# Shaping a minibinder against a DcrB-related protein

The starting design is a helical minibinder of 77 residues that lays its first helix across the target, a DcrB-related protein from a Thermoleophilia bacterium.

Target sequence, possibly one domain of the protein: MQKLRANDYEVNFLEGWRDASQVVLIGPERPVFTPNVQIHREPLPELELDAFFREQRSELAGLDGFRLLEHGDKLLGGQKALYHAYSWELPNQPGIRLRQLQYATSHAGTLFTITCSALEQDWEQVEAGFEMTLAGFAWV

Starting design: MDRALYEVKIQDLFFRVRLLMVRLERRFGGSPVYFDAQRRFQRLMELAANAEAEDRDRVFDKVQEFHDELKEFLRRN

Modelled complex:
Amino acid sequence: MQKLRANDYEVNFLEGWRDASQVVLIGPERPVFTPNVQIHREPLPELELDAFFREQRSELAGLDGFRLLEHGDKLLGGQKALYHAYSWELPNQPGIRLRQLQYATSHAGTLFTITCSALEQDWEQVEAGFEMTLAGFAWV
Amino acid sequence: MDRALYEVKIQDLFFRVRLLMVRLERRFGGSPVYFDAQRRFQRLMELAANAEAEDRDRVFDKVQEFHDELKEFLRRN
Repeated sequence: MQKLRANDYEVNFLEGWRDASQVVLIGPERPVFTPNVQIHREPLPELELDAFFREQRSELAGLDGFRLLEHGDKLLGGQKALYHAYSWELPNQPGIRLRQLQYATSHAGTLFTITCSALEQDWEQVEAGFEMTLAGFAWV
Repeated sequence: MDRALYEVKIQDLFFRVRLLMVRLERRFGGSPVYFDAQRRFQRLMELAANAEAEDRDRVFDKVQEFHDELKEFLRRN
């Protein structure tokens, strides 16, 4: 018997069933793009996490106007996580760039990815909120 | 699905589809497989942009199906 735990509930589910839940945190609405944080759960890749993330960056490099801003590792909930930050051009809106900060780590046999997204022009205004969300992350 | 949640989730899903499309182009660029996928992708983006409130869940599911098909195709090939 497995458990899915959320903020305000807990439920058992059958063996052989997969927890496909995700978390979507939506910031204050903005005209072109609303800042958000999304947490995804996925099966662990066959590649080691470092190699997996490097391959992801190779794929990201195919995005229009892609620029890698930073990558490395950091603690997330007291556990090592890999991260990269980058920007790329939002489709059909010349000169408008999306900026993303993504973390990845394996925990309890599952790949977790956390992606913070906002327009590059809005990043300075929303950055502190993303930092607080990540700093407050804890495994339970 | 309400509008704010839809817009955020569909953008994330299209972002992930776009990464699969980059991979598809690298392996199958210039082929009918790639051109057919590109046309489907474009049609889905148009459909998603014009979706009425009553159609949002259905449209999201269509994009999710496309994502899953691409992912599986690339895994096998």

Early in helix 1, the binder's L5 and V8 rest on a target strand around I26, and D12 hydrogen-bonds to the target's H40. Midway, F15, R18 and L19 meet a patch that includes the target's L60, L63 and W88. Farther along, V22, R23 and R26 follow a target helix around E59.

All structures and binding effects described here come from computation rather than experiment. Each trial makes one or more substitutions in the running best and is compared with it.

## Trial 1: V8L

What happens when V8L lengthens a hydrophobic side chain in helix 1?

Predicted affinity decreases sharply. V8 lies against the target's I26 and N36, with a backbone hydrogen bond to Q38. Leucine keeps all of this and also reaches the target's T34, while the binder's E7 no longer sits near the like charge of the target's E29. These seemingly harmless changes do not explain the loss.

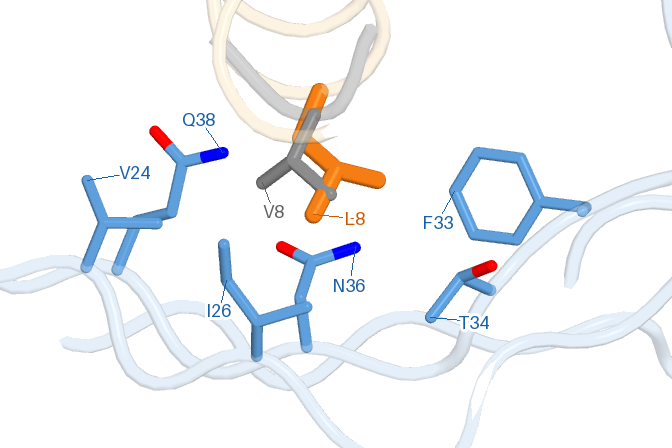
V8L near the target's I26, T34, N36 and Q38, with the old side chain gray, the new one orange and target residues blue. Each close-up shows one of several predicted models, with close polar atoms joined by dashes; only those that persist from model to model count as bonds in the text.

## Trial 2: L5Y+F15Y+R23H+K71H

How does the design respond to the tyrosines and histidines of L5Y+F15Y+R23H+K71H?

The predicted effect is strongly negative. Both tyrosines keep their predecessors' neighbors, and Y15 adds a hydrogen bond to the target's Y86. However, H23 gives up the salt bridge to the target's E59, and H71 in helix 3 loses a faint contact with E42. The binder's V8 and D12 also lose their hydrogen bonds, although K9 gains one to the target's Q22. The lost polar contacts may outweigh the new ones, but no single substitution can be blamed.

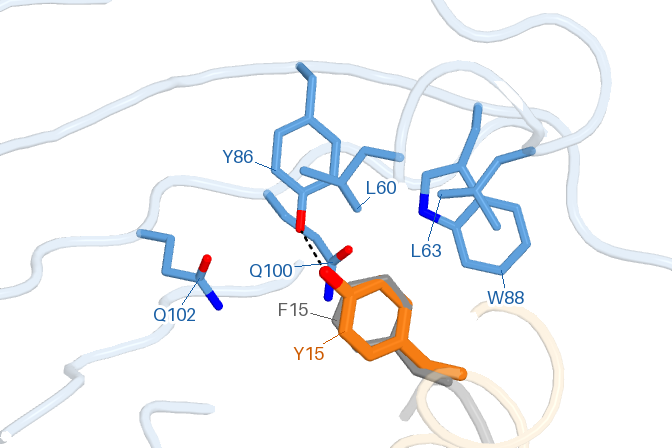
F15Y among the target's L60, Y86, W88 and Q100.

## Trial 3: V22I

Does one extra carbon, added by V22I late in helix 1, make a difference?

Predicted affinity increases, and this variant becomes the running best. Valine touches the target's E59 and G62, and isoleucine extends that contact to L63. Elsewhere, the binder's K71 forms a salt bridge with the target's E42. Either change might help in this design.

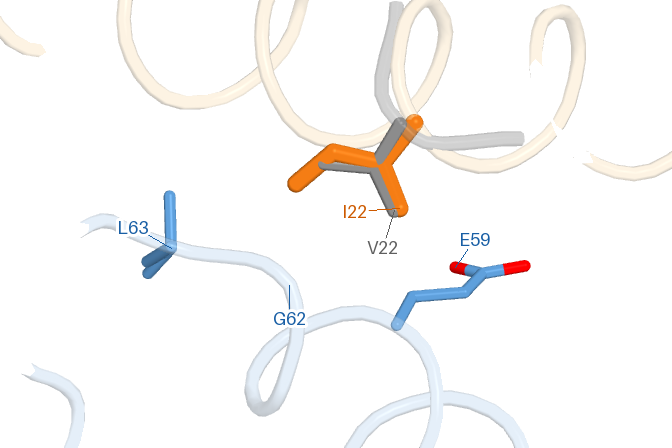
V22I beside the target's E59, G62 and L63.

## Trial 4: L5G+R16Q+R18S+R23K

What follows when L5G+R16Q+R18S+R23K shortens side chains along helix 1?

The predicted effect is very negative, and the binder can no longer be placed reliably. In the running best, L5 covers the target's V24 and I26, R18 lies along L63, W88 and P91, and R16 and R23 pair with the target's E42 and E59. Removing so much surface and charge plausibly undermines the interface, and glycine may also loosen the helix.

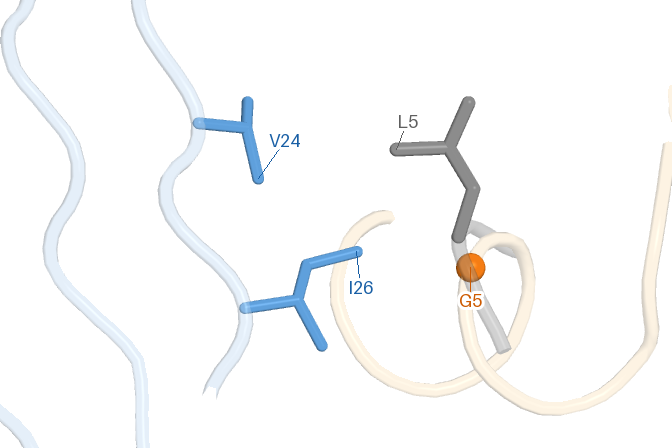
L5G by the target's V24 and I26, with the variant overlaid on the earlier pose.

## Trial 5: R3Y+V8D+R18K+R23M

Where does R3Y+V8D+R18K+R23M, which shifts helix 1 toward negative charge, take the design?

A large decrease in predicted affinity follows, with no dependable binding arrangement. The substitutions remove the arginines that pair with the target's E29 and E59, replace the one lying against W88, and put a carboxylate where valine met the hydrophobic I26. Any of these could contribute.

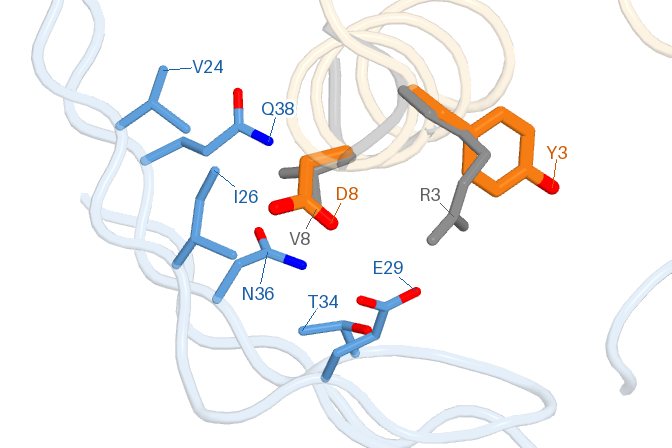
V8D and R3Y overlaid on the earlier pose, near the target's I26, E29 and N36.

## Trial 6: V17I

Is the design sensitive to V17I, another valine-to-isoleucine substitution in helix 1?

Predicted affinity is essentially unchanged, so V17 stays. Neither side chain makes lasting contact with the target, which probably leaves the added carbon with nothing to bind.

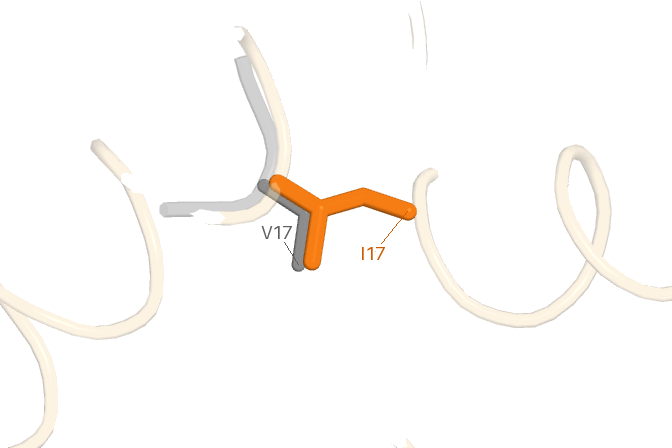
V17I, with no target residue near enough to be shown.

## Trial 7: A49N

What does A49N do by placing an amide on helix 2?

The predicted effect is about neutral, and the substitution is not kept. Alanine has no stable target partner, while asparagine just grazes the target's N92. The binder's R26 also settles against the target's S58, but these additions appear too minor to matter.

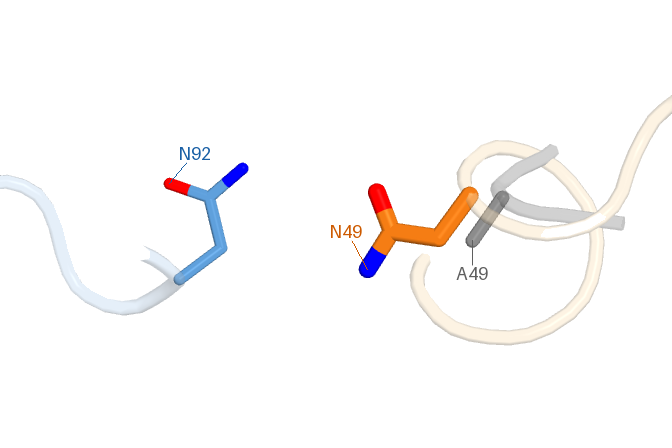
A49N next to the target's N92.

## Trial 8: D12Y+R39E+V63A+E65Q

How does D12Y+R39E+V63A+E65Q, spread over three helices, fare?

The predicted effect is positive, and all four substitutions enter the running best. D12 touched the target's Q38 and hydrogen-bonded to H40. Y12 spreads across both and reaches the target's T115, with which it forms a hydrogen bond. The binder's L19 gains contact with E59, while K9 and R16 ease away from the target's V24 and H40.

A ring tipped with a hydroxyl seems well suited to these polar strands, and positions 39, 63 and 65 have no persistent target contact before or after. Still, D12Y is not tested alone, so the gain belongs to the group.

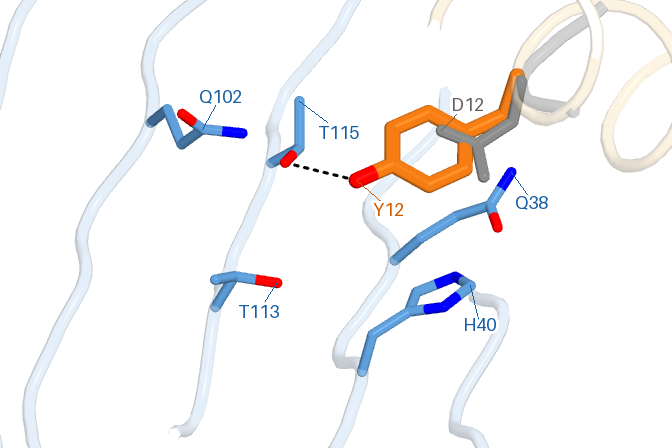
D12Y against the target's Q38, H40 and T115.

## Trial 9: R18Q

What comes of R18Q, which trades a charge for a neutral amide midway along helix 1?

Predicted affinity decreases greatly. R18 stretches over the target's L63, W88 and P91, whereas the variant sits differently, with Q18 only brushing the target's V24. Arginine's long chain and flat, charged tip suit a tryptophan neighbor and may help hold the helix in position.

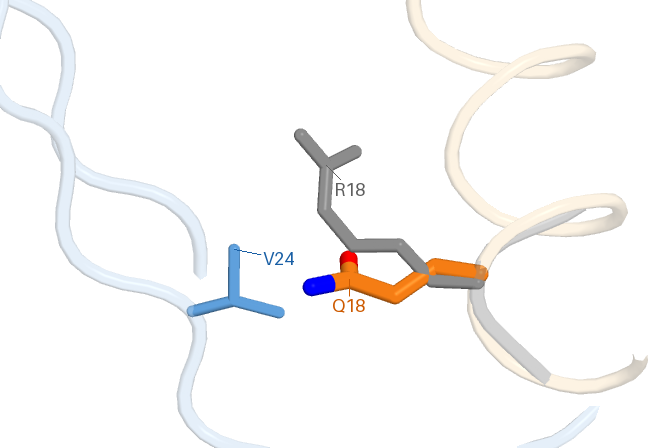
R18Q near the target's V24, with the earlier binder superimposed on the variant.

## Trial 10: F15M

And if F15M swaps an aromatic ring for a flexible hydrophobic chain?

The predicted effect is heavily negative. F15 nestles among the target's L60, W88 and Q100. With methionine the binder adopts another placement, in which M15 meets the target's F33, N36 and Q38. The original site probably depends on the ring's shape as well as its hydrophobicity.

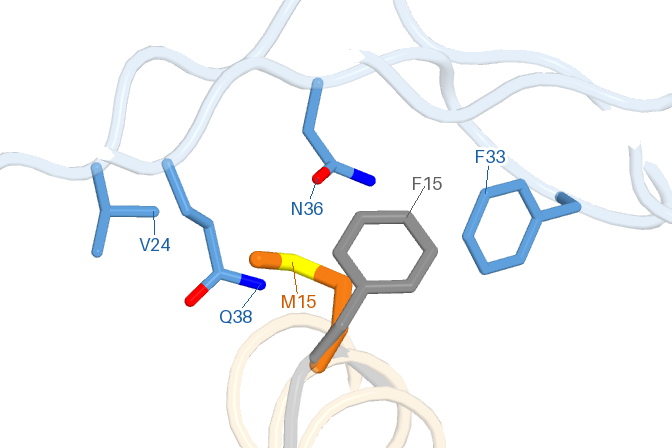
F15M near the target's F33, N36 and Q38, with the earlier binder superimposed on the variant.

## Trial 11: I22V

What happens when I22V restores the starting residue?

Predicted affinity hardly moves, and the running best keeps I22. Valine retains the target's E59 and G62 but loses L63. The earlier gain from isoleucine may therefore depend on the surrounding sequence, since the L63 contact alone cannot account for both results.

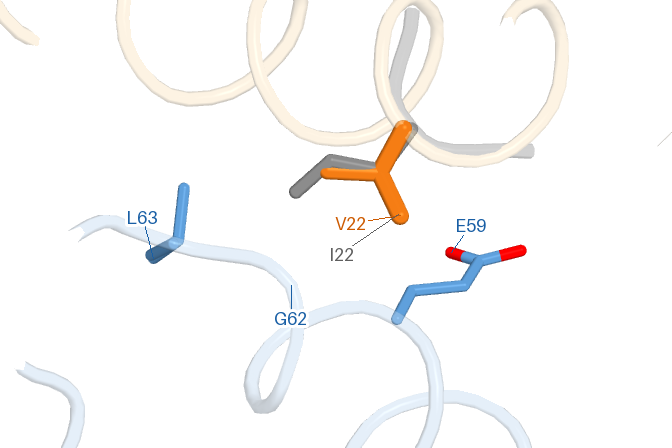
I22V alongside the target's E59, G62 and L63.

## Trial 12: R23Q

How does R23Q, neutralizing a side chain that faces the target's helix, play out?

Predicted affinity decreases. In the running best, R23 forms salt bridges with the target's E55 and E59. Glutamine still touches E59 and hydrogen-bonds to it, but this acidic patch likely prefers a positive charge. The binder's L19 and I22 also slip off E59, and Y12 loses its hydrogen bond to T115.

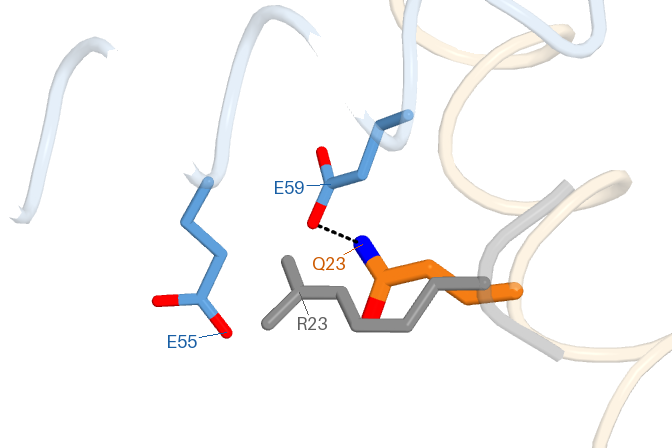
R23Q facing the target's E55 and E59.

## Trial 13: K9R

Does it matter if K9R exchanges one positive side chain for another?

The predicted effect is roughly neutral, so K9 remains. Both residues only skim the target's Q22, V24 and Q38, suggesting that this helix 1 position is too peripheral to distinguish them.

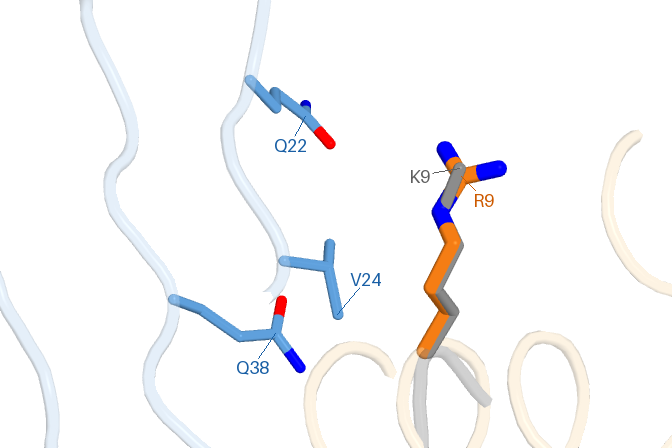
K9R near the target's Q22, V24 and Q38.

## Trial 14: Y12I+F15Y+R18I+I22V

What results when Y12I+F15Y+R18I+I22V reshapes the contact face of helix 1?

Predicted affinity decreases steeply, and the binder's placement becomes uncertain. Isoleucine can reproduce neither Y12's hydrogen bond to the target's T115 nor R18's long reach along W88. Y15 adds a hydroxyl at a largely hydrophobic site. I22V was neutral alone, so suspicion falls on the other three, whose effects cannot be separated.

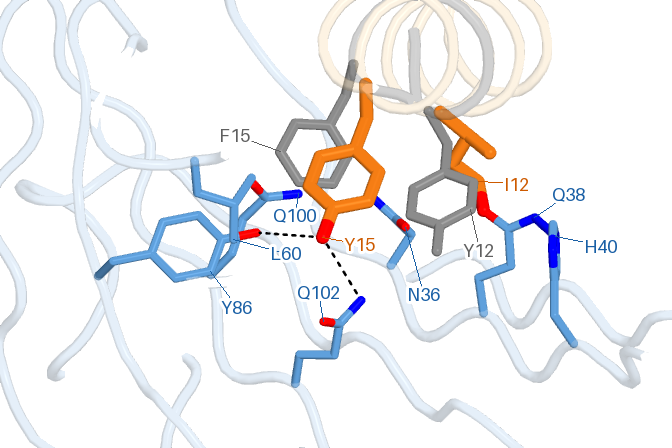
F15Y and Y12I with the target's Q38, H40, L60, Y86 and Q100.

## Trial 15: V8D

What does V8D do on its own?

Its predicted effect is severely negative, leaving no trustworthy model of the complex. V8 sits against the target's I26, T34 and N36, where aspartate would probably shed water without finding a positive partner. Since leucine also fared poorly, the site appears to select for both small size and nonpolar character.

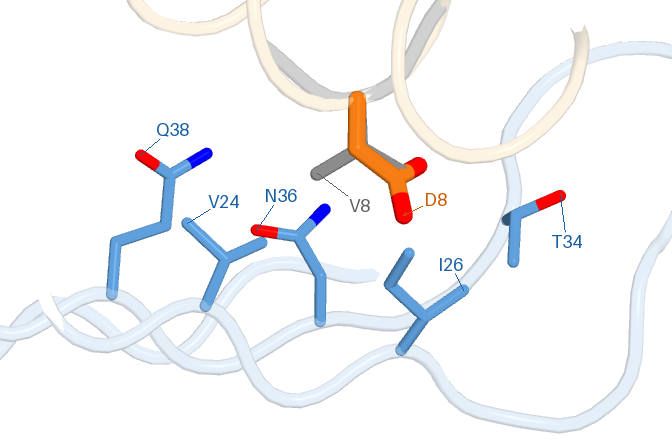
V8D overlaid on the earlier pose, among the target's I26, T34, N36 and Q38.

## Trial 16: L19F

How does the middle of the interface take the aromatic ring of L19F?

There is a large decrease in predicted affinity. Leucine fits against the target's E59, L60 and L63. Phenylalanine keeps the first two but loses L63, and the binder's Y12 no longer hydrogen-bonds to T115. The rigid ring may fit poorly enough to disturb contacts farther along the helix.

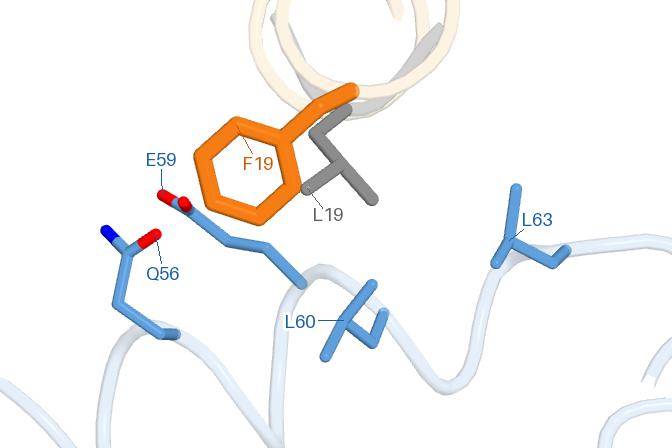
L19F beside the target's Q56, E59, L60 and L63.

## Trial 17: V8H+F15W+L19W+R26H

What if V8H+F15W+L19W+R26H lines helix 1 with histidines and tryptophans?

The predicted effect is strongly negative, and no convincing placement emerges. Larger rings replace V8, which met the target's I26, and F15 and L19, which shared L60. The arginine that hydrogen-bonded to the target's S58 goes too. Crowding is a reasonable guess, though the individual effects are unresolved.

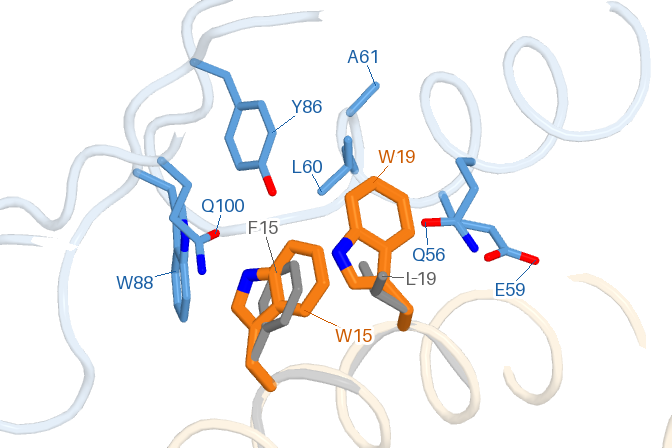
F15W and L19W overlaid on the earlier pose, near the target's E59, L60, Y86 and W88.

## Trial 18: A4L

What does A4L bring by enlarging a side chain near the start of helix 1?

Predicted affinity increases, and A4L joins the running best. Alanine scarcely reaches the target's I26 and E29, while leucine rests against both and adds T34. It seems to fill free space at the edge of the interface.

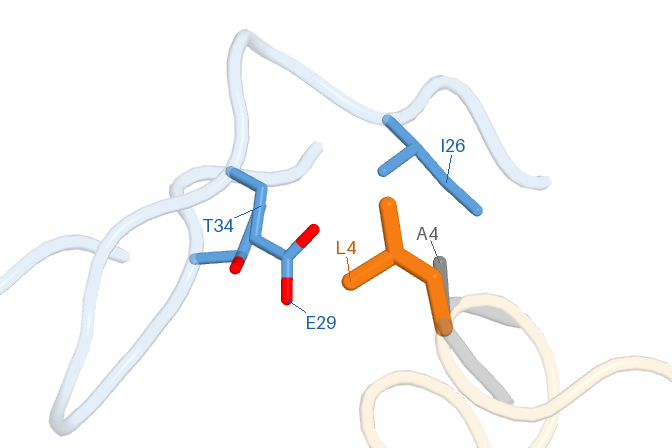
A4L by the target's I26, E29 and T34.

## The overall best design

The best design carries A4L+D12Y+V22I+R39E+V63A+E65Q. Its predicted affinity is far higher than that of the starting design, and its interface is modelled with confidence.

Final sequence: MDRLLYEVKIQYLFFRVRLLMIRLERRFGGSPVYFDAQERFQRLMELAANAEAEDRDRVFDKAQQFHDELKEFLRRN

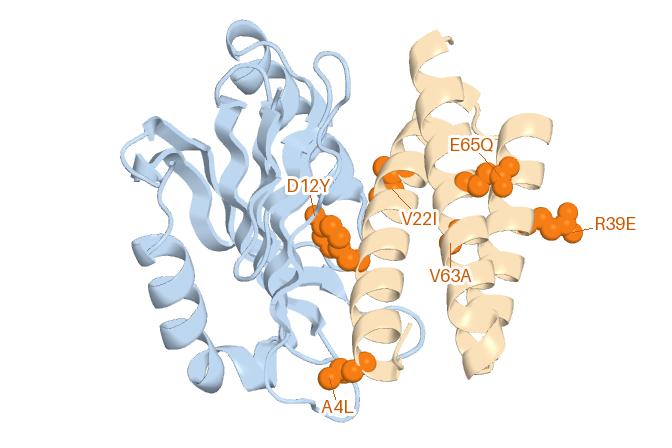
The whole final complex, with the target pale blue, the binder pale orange and side chains that differ from the start as orange spheres.

## What this target wants from a binder

The predictions favor one helix with a closely fitted core: a small, nonpolar valine at binder position 8, phenylalanine at 15, arginine at 18 beside the target's W88, and leucine at 19. Every single substitution tried at these positions greatly decreases predicted affinity.

Around that core, they favor leucine at 4 to cover the target's I26, isoleucine or valine at 22, and arginine at 23 to pair with the target's E55 and E59. Tyrosine at 12 appears to suit the polar strands, although its support comes from a combined trial. The modest substitutions at 9, 17 and 49 make little difference.

The predictions argue against extra bulk at 8 or 19, a negative charge at 8, a flexible chain in place of the ring at 15, and trading the arginines at 18 or 23 for glutamine. Added size looks most promising where a short side chain points at target surface that it does not yet cover.